The target is protein ImpC from Enterobacterales.

Target sequence: MLRINVCFDASKKVPAKIQQALRAEIEKEILSNYERGVVSVGKGSSAEVSISGVDDDEKKVIMQKLEDIWQSDSWLP

Starting antibody Fv, numbered sequentially along each chain: VH: QVQLQESGPGLVKPSQTLSLTCSFSGFSLSTFGSGIGWIRQPSGKGLEWLAHITSSDNKNYNPSLKSRLTISKDTSKNQVSLKITSVTAADTAVYFCAHWHDLSIGSTYWGQGTLVTVSS VL: DIQMTQSTSSLSASVGDRVTITCRASQSYIYYINWYQQKPGKAVKLLIYYASDLASGVPSRFSGSGSGTDYTLTISSLQQEDFATYFCQQDGGYRWTFGQGTKLEIK

Computed backbone of the complex, before any changes:
């Protein structure tokens, strides 16, 4: 089961609408290609992304897709 | 603490290639969401974005300058380089590098800038 | 590309004044409006991100507001150290675009 966790730095303000929009875009562009997957977007003590439930080659593909989403402005509310 | 320092030739002749280096510390350009960009400012004028490079080696260039720009990184040296080919007097400016992290919004850091003059 | 316009190139004000600097975007869907301070010989400093959020270590006399195409930076009580040039910026995923800058001069 693919798991994607996106953690923003909690010391900075991150609007809830941005977090919701990012989650929706990841569900649409990435999770839609998997039979089973979950994504969480939230805030924590450090800024990080974690991907589990797939092999290292697939992690690289997903990391590239995540960066493509960040480079796009089409998902911004 | 995040630090960035630009270095360049100071003086470049017209038609030559301008090479710039951003040396940095306090973050890793190998970490997801990390990026470095180049911005320039001609004397008494506004800021002009030139290029970005990300941890995944995604590269974005200012479309009006794209044919003349090359950005690259060397993560083992903590350096990012920018080349501008076929320079003219219009390329005289202070050149800055800047760092951002996609997941640490509101934390953008700039170097002090380096002046490059294009003159015969 | 989204264009950012600062129609005022310079302002003069006195210490203690309330100062407002304006910025207009060419499109109404900009969510990533930032404000920067630039002093001669100094690194550019982020003041405001997301149009209204104060960057770390920035004094509370700085504030940002706006939506759609019209955005403002306000200094509620001008201090001597606030003499600088102020830029608005759109931070899109693919590229950055900057306003022309507004130089704040102290009378």
């Amino acid at each position: 089961m693919l798991r994607i966790n996106v953690c923003f730095d909690a010391s900075k303000k991150v609007p809830a609408k941005i977090q919701q929009a990012l989650r929706a875009e990841i569900e649409k562009e990435i999770l839609s290609n998997y039979e089973r997957g979950v994504v969480s977007v939230g805030k924590g003590s450090s800024a990080e992304v974690s991907i589990s439930g797939v092999d290292d080659d697939e992690k690289k593909v997903i990391m590239q897709k995540l960066e493509d989403i960040w480079q796009s402005d089409s998902w911004l509310p | 603490q995040v630090q960035l320092q630009e270095s360049g030739p100071g003086l470049v002749k017209p038609s030559q290639t301008l090479s710039l280096t951003c040396s940095f510390s306090g973050f890793s350009l190998s970490t997801f969401g990390s990026g470095i960009g180049w911005i320039r400012q001609p004397s008494g004028k506004g800021l002009e974005w030139l290029a970005h490079i990300t941890s995944s080696d995604n590269k974005n260039y200012n479309p009006s300058l794209k044919s003349r720009l090359t950005i690259s990184k060397d993560t083992s040296k903590n350096q990012v380089s920018l080349k501008i080919t076929s320079v003219t007097a219009a390329d005289t400016a202070v050149y800055f590098c800047a760092h951002w992290h996609d997941l640490s919004i509101g934390s953008t850091y700039w170097g002090q800038g380096t002046l490059v003059t294009v003159s015969s | 590309d989204i264009q950012m316009t600062q129609s005022t190139s310079s302002l003069s004000a006195s210490v203690g004044d309330r100062v407002t600097i304006t910025c207009r975007a060419s499109q109404s869907y900009i969510y990533y409006i930032n404000w920067y301070q630039q002093k001669p010989g100094k690194a550019v400093k982020l003041l405001i991100y997301y149009a209204s959020d104060l960057a770390s270590g920035v004094p509370s006399r700085f504030s940002g507001s706006g939506s759609g195409t019209d955005y403002t930076l306000t200094i509620s009580s001008l201090q001597q150290e606030d003499f600088a040039t102020y830029f608005c910026q759109q931070d899109g995923g693919y590229r950055w675009t900057f306003g022309q800058g507004t130089k704040l001069e102290i009378k």

All structures and changes in binding described here are computed predictions, not measurements.

The first variant carries VL p.Tyr50Trp in CDR-L2. The starting Fv cannot be placed reliably on the target, so the partners of the tyrosine are unknown. The replacement is predicted to be harmless, with no clear gain, and is not kept. The tryptophan lies against target Pro15 and Ile18, a nonpolar patch that seems to accept the larger ring without rewarding it.

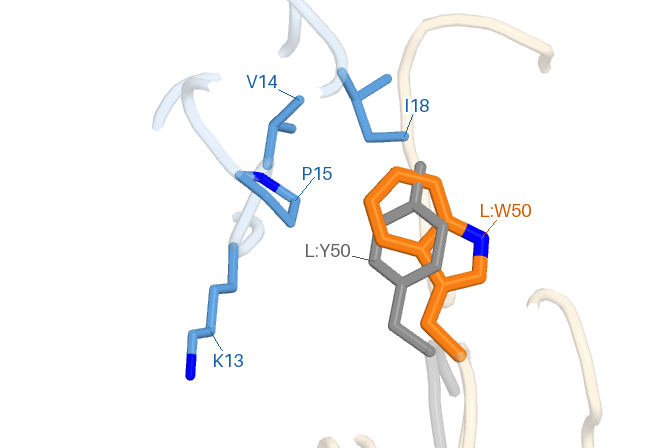
VL p.Tyr50Trp near target Pro15 and Ile18, with the old side chain in gray, the new one in orange and target residues in blue. Only one of the repeated predictions is pictured each time, with dashes for its possible hydrogen bonds; some don't hold up in repeat predictions, and the text doesn't count them.

VL p.Tyr31Phe removes a hydroxyl from a CDR-L1 residue whose contacts are likewise undefined. It is predicted to be harmful, and the starting design remains the parent. The variant also lacks a dependable binding pose, so no contact explains the loss.

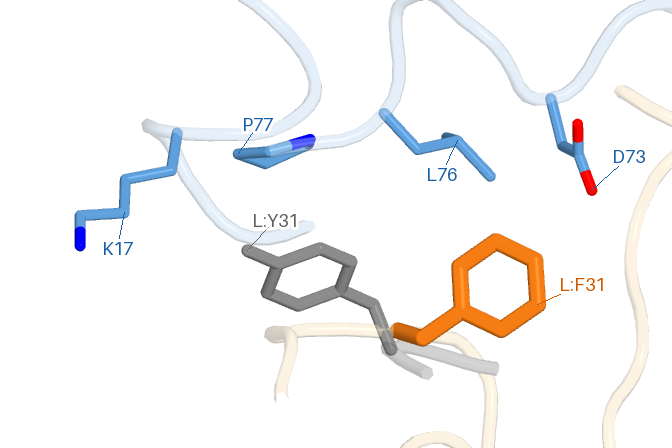
VL p.Tyr31Phe with target Lys17, Asp73, Leu76 and Pro77.

In CDR-H2, VH p.Ser56Leu puts a hydrophobic side chain in place of a small polar one with no assignable partners. This is predicted to be helpful, and the variant becomes the parent. The Fv now adopts a defined pose, with the leucine against target Met63 and Glu67. It probably covers the methionine and the aliphatic stem of the glutamate, which lie one helical turn apart.

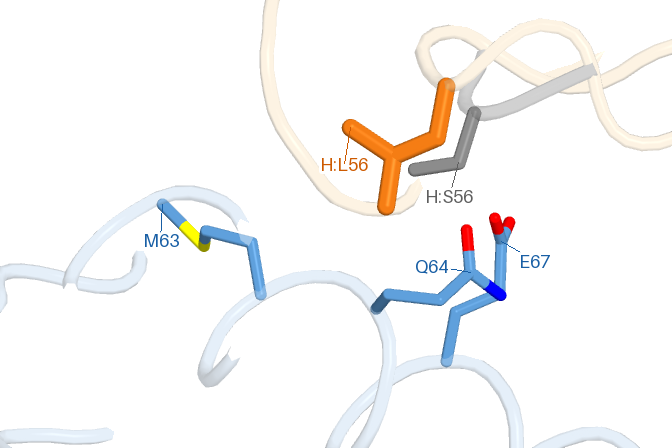
VH p.Ser56Leu beside target Met63, Gln64 and Glu67.

VH p.His101Leu alters a CDR-H3 histidine that only grazes target Ala47. The replacement is predicted to be very harmful and is discarded. With leucine, the complex is no longer modelled with confidence. So slight a contact hardly explains this, and the histidine may instead support the shape of the loop.

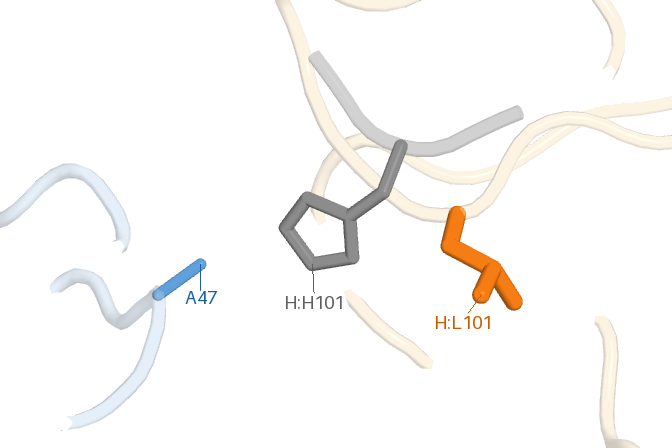
VH p.His101Leu next to target Ala47.

VH p.Asn60Tyr enlarges a CDR-H2 residue that makes marginal contact with target Gln71. Predicted to be very helpful, it is carried forward. The tyrosine hydrogen-bonds to target Glu67 and rests against Gln71. Elsewhere, VL Tyr50 gains contact with target Ile18, and VL Tyr94 with target Glu67 and Trp70. The longer side chain likely spans a gap to the helix and helps seat both variable domains.

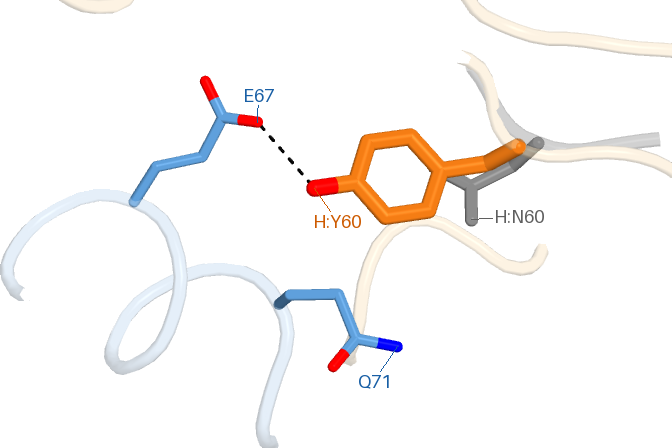
VH p.Asn60Tyr with target Glu67 and Gln71.

In the same loop, VH p.Thr54Arg replaces a threonine that both touches and hydrogen-bonds to target Glu67. The effect is predicted to be harmful, so threonine stays. Arginine forms a salt bridge with target Glu67 and a hydrogen bond to Gln71. However, VL Tyr94 trades its packing against target Glu67 and Trp70 for a backbone bond to Gln71, and VL Tyr49 loses its bond to the backbone of target Lys13. Accommodating the long side chain appears to cost more than the charge pair returns.

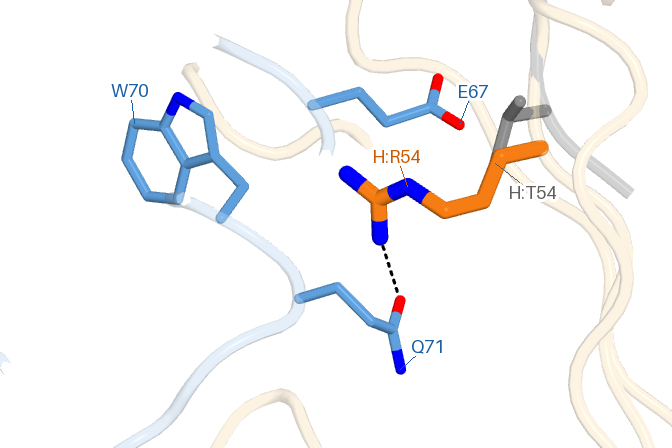
VH p.Thr54Arg among target Glu67, Trp70 and Gln71.

VL p.Gly93Ser adds a side chain in CDR-L3, where glycine lightly brushes target Trp70 through Asp73. This variant is predicted to be harmful and is set aside. Serine keeps only faint contact with target Gln71 and Asp73. VL Tyr29 reaches target Asp73, but VL Tyr94 again leaves target Glu67 and Trp70 for a backbone bond to Gln71. Glycine may permit a close approach that keeps the neighbouring tyrosine well packed.

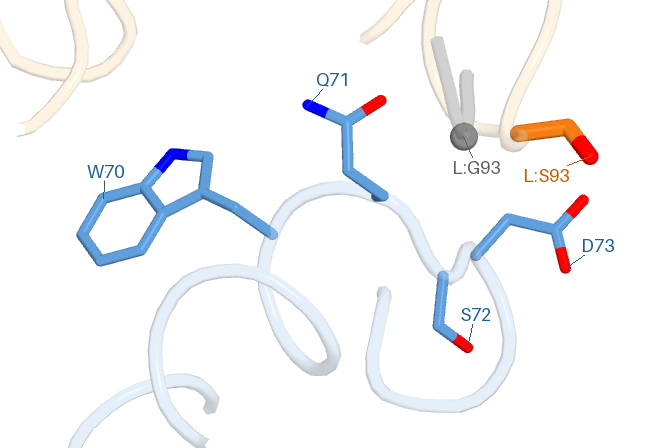
VL p.Gly93Ser alongside target Trp70, Gln71, Ser72 and Asp73.

VH p.Thr54Ser trims a methyl group from the threonine that bonds to and packs against target Glu67. It is predicted to be harmless, and the parent is unchanged. Serine gives up the packing but preserves the hydrogen bond. Together with the arginine result, this suggests that a compact hydroxyl suits the position.

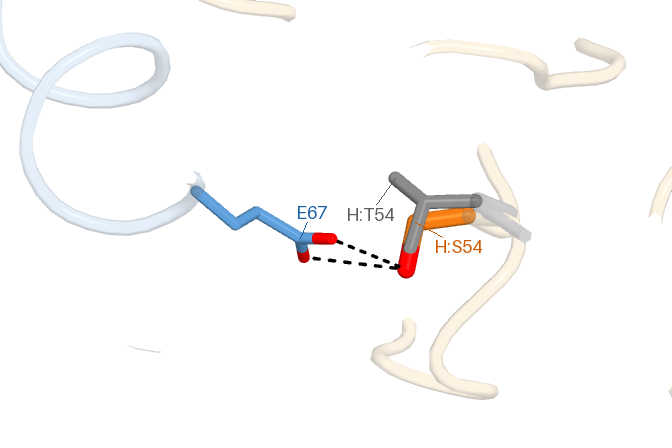
VH p.Thr54Ser beside target Glu67.

In CDR-L2, VL p.Asp53Pro removes an aspartate that lies against target Lys13 and forms a salt bridge with it. The replacement is predicted to be helpful and enters the parent. Proline still touches the lysine but cannot pair with its charge. The contacts do not explain the gain, although a stiffer loop might contribute.

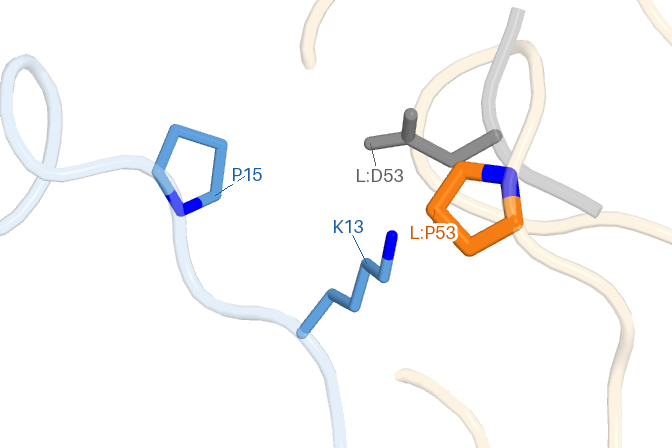
VL p.Asp53Pro near target Lys13 and Pro15.

VH p.Ile105Pro changes a CDR-H3 residue with no consistent partner on the target. The variant is predicted to be helpful and takes over as parent. Proline settles against target Lys12 and Val14. VL Tyr31 gains packing against target Lys17, and VL Tyr32 now touches target Asp73 and bonds to its backbone, while VL Tyr49 loses contact with target Lys12. The ring plausibly holds CDR-H3 in a bend that fits this target loop.

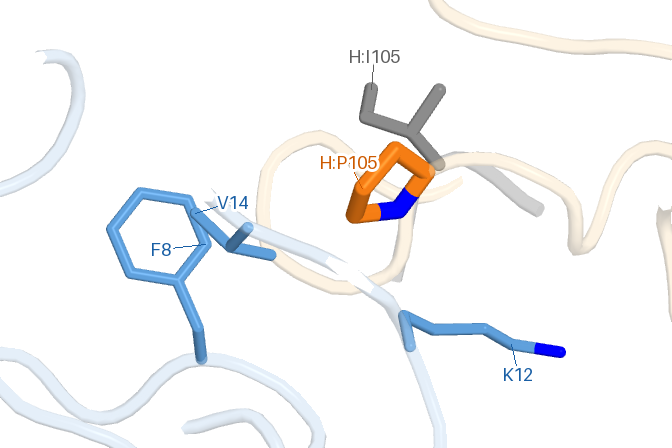
VH p.Ile105Pro with target Phe8, Lys12 and Val14.

VL p.Pro53Asp restores the original residue where proline contacts target Lys13. In this background the reversion is predicted to be harmless, and the parent retains proline. Aspartate touches the lysine without recovering the salt bridge. The earlier advantage of proline therefore seems to depend on context.

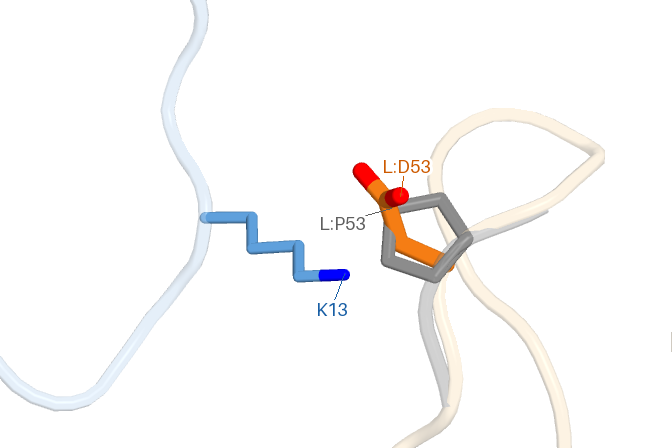
VL p.Pro53Asp next to target Lys13.

VH p.Leu103Ile moves a branch point in a CDR-H3 side chain nestled among target Val6, Phe8, Ala47, Glu48 and Trp70. The leucine also shares a main-chain hydrogen bond with target Asp9. The replacement is predicted to be very harmful and is rejected. Isoleucine keeps that bond and most neighbours but no longer reaches target Val6. Packing is also lost between VH His101 and target Ala47 and between VH Ser104 and target Asp9, and new contacts elsewhere do not compensate. Branching nearer the backbone probably fits the pocket poorly and displaces the loop.

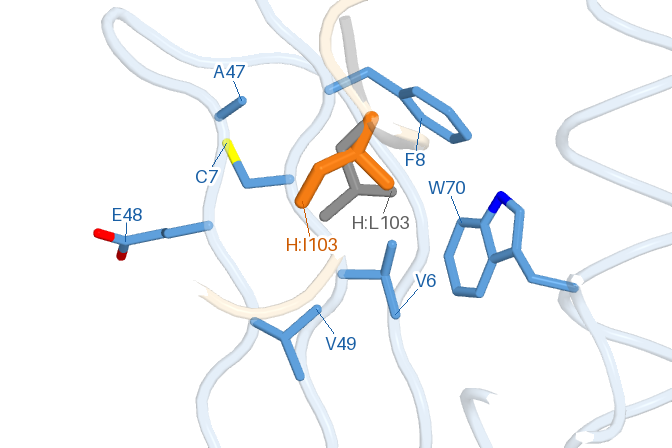
VH p.Leu103Ile among target Val6, Phe8, Ala47, Glu48 and Trp70.

VL p.Tyr32His shortens a CDR-L1 residue that contacts target Asp73 and Leu76 and bonds to the Asp73 backbone. The change is predicted to be harmless but is not adopted. Histidine retains only the contact with target Leu76, while VH Gly106 and VL Tyr49 pick up contacts with target Lys12. The lost interactions appear either dispensable or offset by these gains.

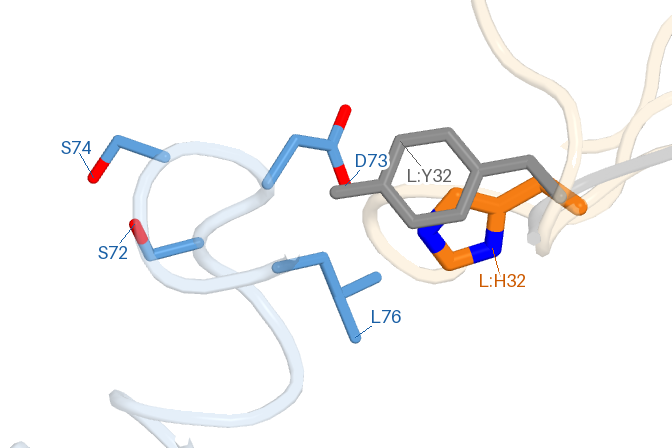
VL p.Tyr32His near target Asp73 and Leu76.

VL p.Tyr31Phe is now tested in a parent where the tyrosine hydrogen-bonds to target Lys17 and lies against Lys17, Ile18, Leu76 and Pro77. Here it is predicted to be harmless, and the parent stands. Phenylalanine loses the bond and the contact with target Leu76, while VH Gly106 and VL Tyr49 again engage target Lys12. The ring seems sufficient in this setting, although the same replacement is unfavorable in the starting design.

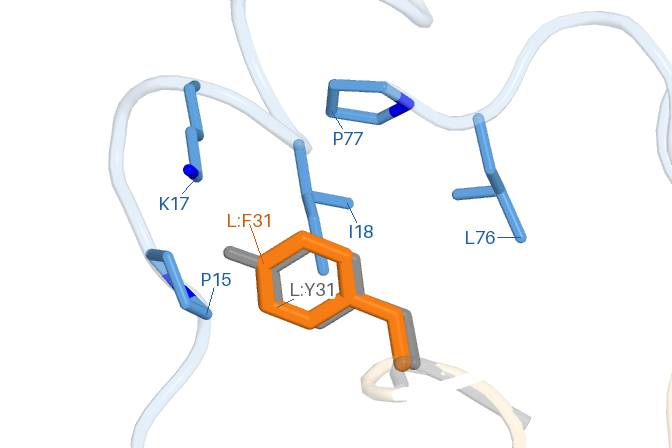
VL p.Tyr31Phe with target Lys17, Ile18, Leu76 and Pro77.

VH p.Asp102Ile removes the charge from a CDR-H3 residue resting on target Trp70. It is predicted to be harmless, and aspartate is retained. Isoleucine touches the same tryptophan, VH Tyr60 gains a bond to target Gln71, and several VL contacts shift. The position apparently provides packing surface with little regard to charge.

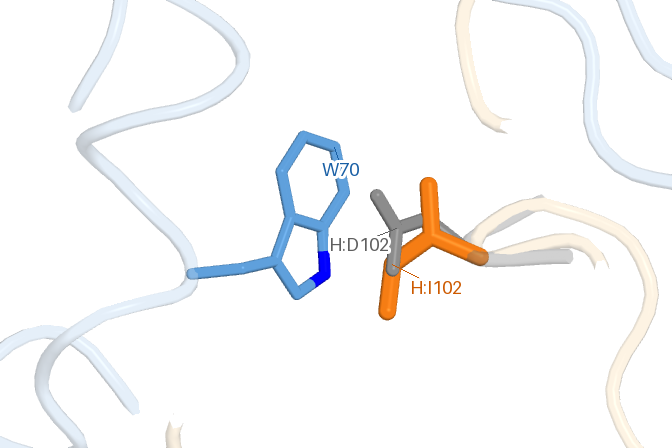
VH p.Asp102Ile beside target Trp70.

The best design overall combines VH p.Ser56Leu/p.Asn60Tyr/p.Ile105Pro with VL p.Asp53Pro. It has a confidently modelled interface and is predicted to bind far better than the starting Fv.

Final sequence: VH: QVQLQESGPGLVKPSQTLSLTCSFSGFSLSTFGSGIGWIRQPSGKGLEWLAHITSLDNKYYNPSLKSRLTISKDTSKNQVSLKITSVTAADTAVYFCAHWHDLSPGSTYWGQGTLVTVSS VL: DIQMTQSTSSLSASVGDRVTITCRASQSYIYYINWYQQKPGKAVKLLIYYASPLASGVPSRFSGSGSGTDYTLTISSLQQEDFATYFCQQDGGYRWTFGQGTKLEIK

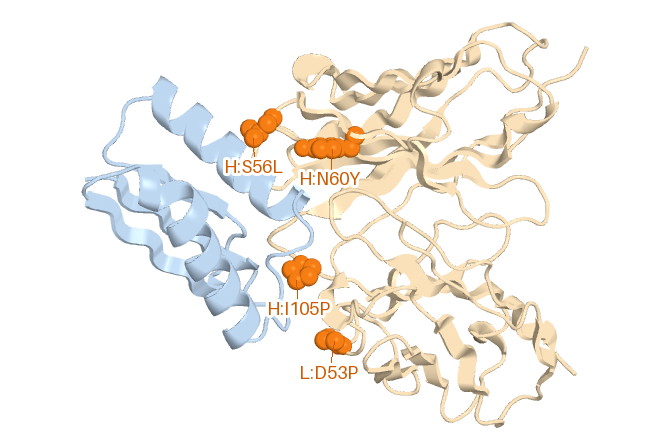
The final complex, with the target in pale blue, the binder in pale orange and side chains that differ from the start as orange spheres.

The predictions favor a binder that meets the target helix from Met63 to Gln71 with both hydrophobic packing and neutral hydrogen-bond donors. VH Phe32, VH Leu56 and VL Tyr94 supply the packing, while VH Asn58, VH Tyr60 and a small hydroxyl residue at VH position 54 converge on target Glu67. In CDR-H3, they favor VH Leu103 in the pocket lined by target Val6, Phe8 and Trp70, flanked by VH His101 and VH Pro105.

Aromatic rings at VL positions 31, 32 and 50 cover target Pro15, Ile18, Leu76 and Pro77, with some latitude in ring type. VH position 102 and VL position 53 also tolerate the alternatives tested in the best design. The predictions argue against arginine at VH position 54, leucine at VH position 101, isoleucine at VH position 103, and even a side chain as small as serine in place of VL Gly93.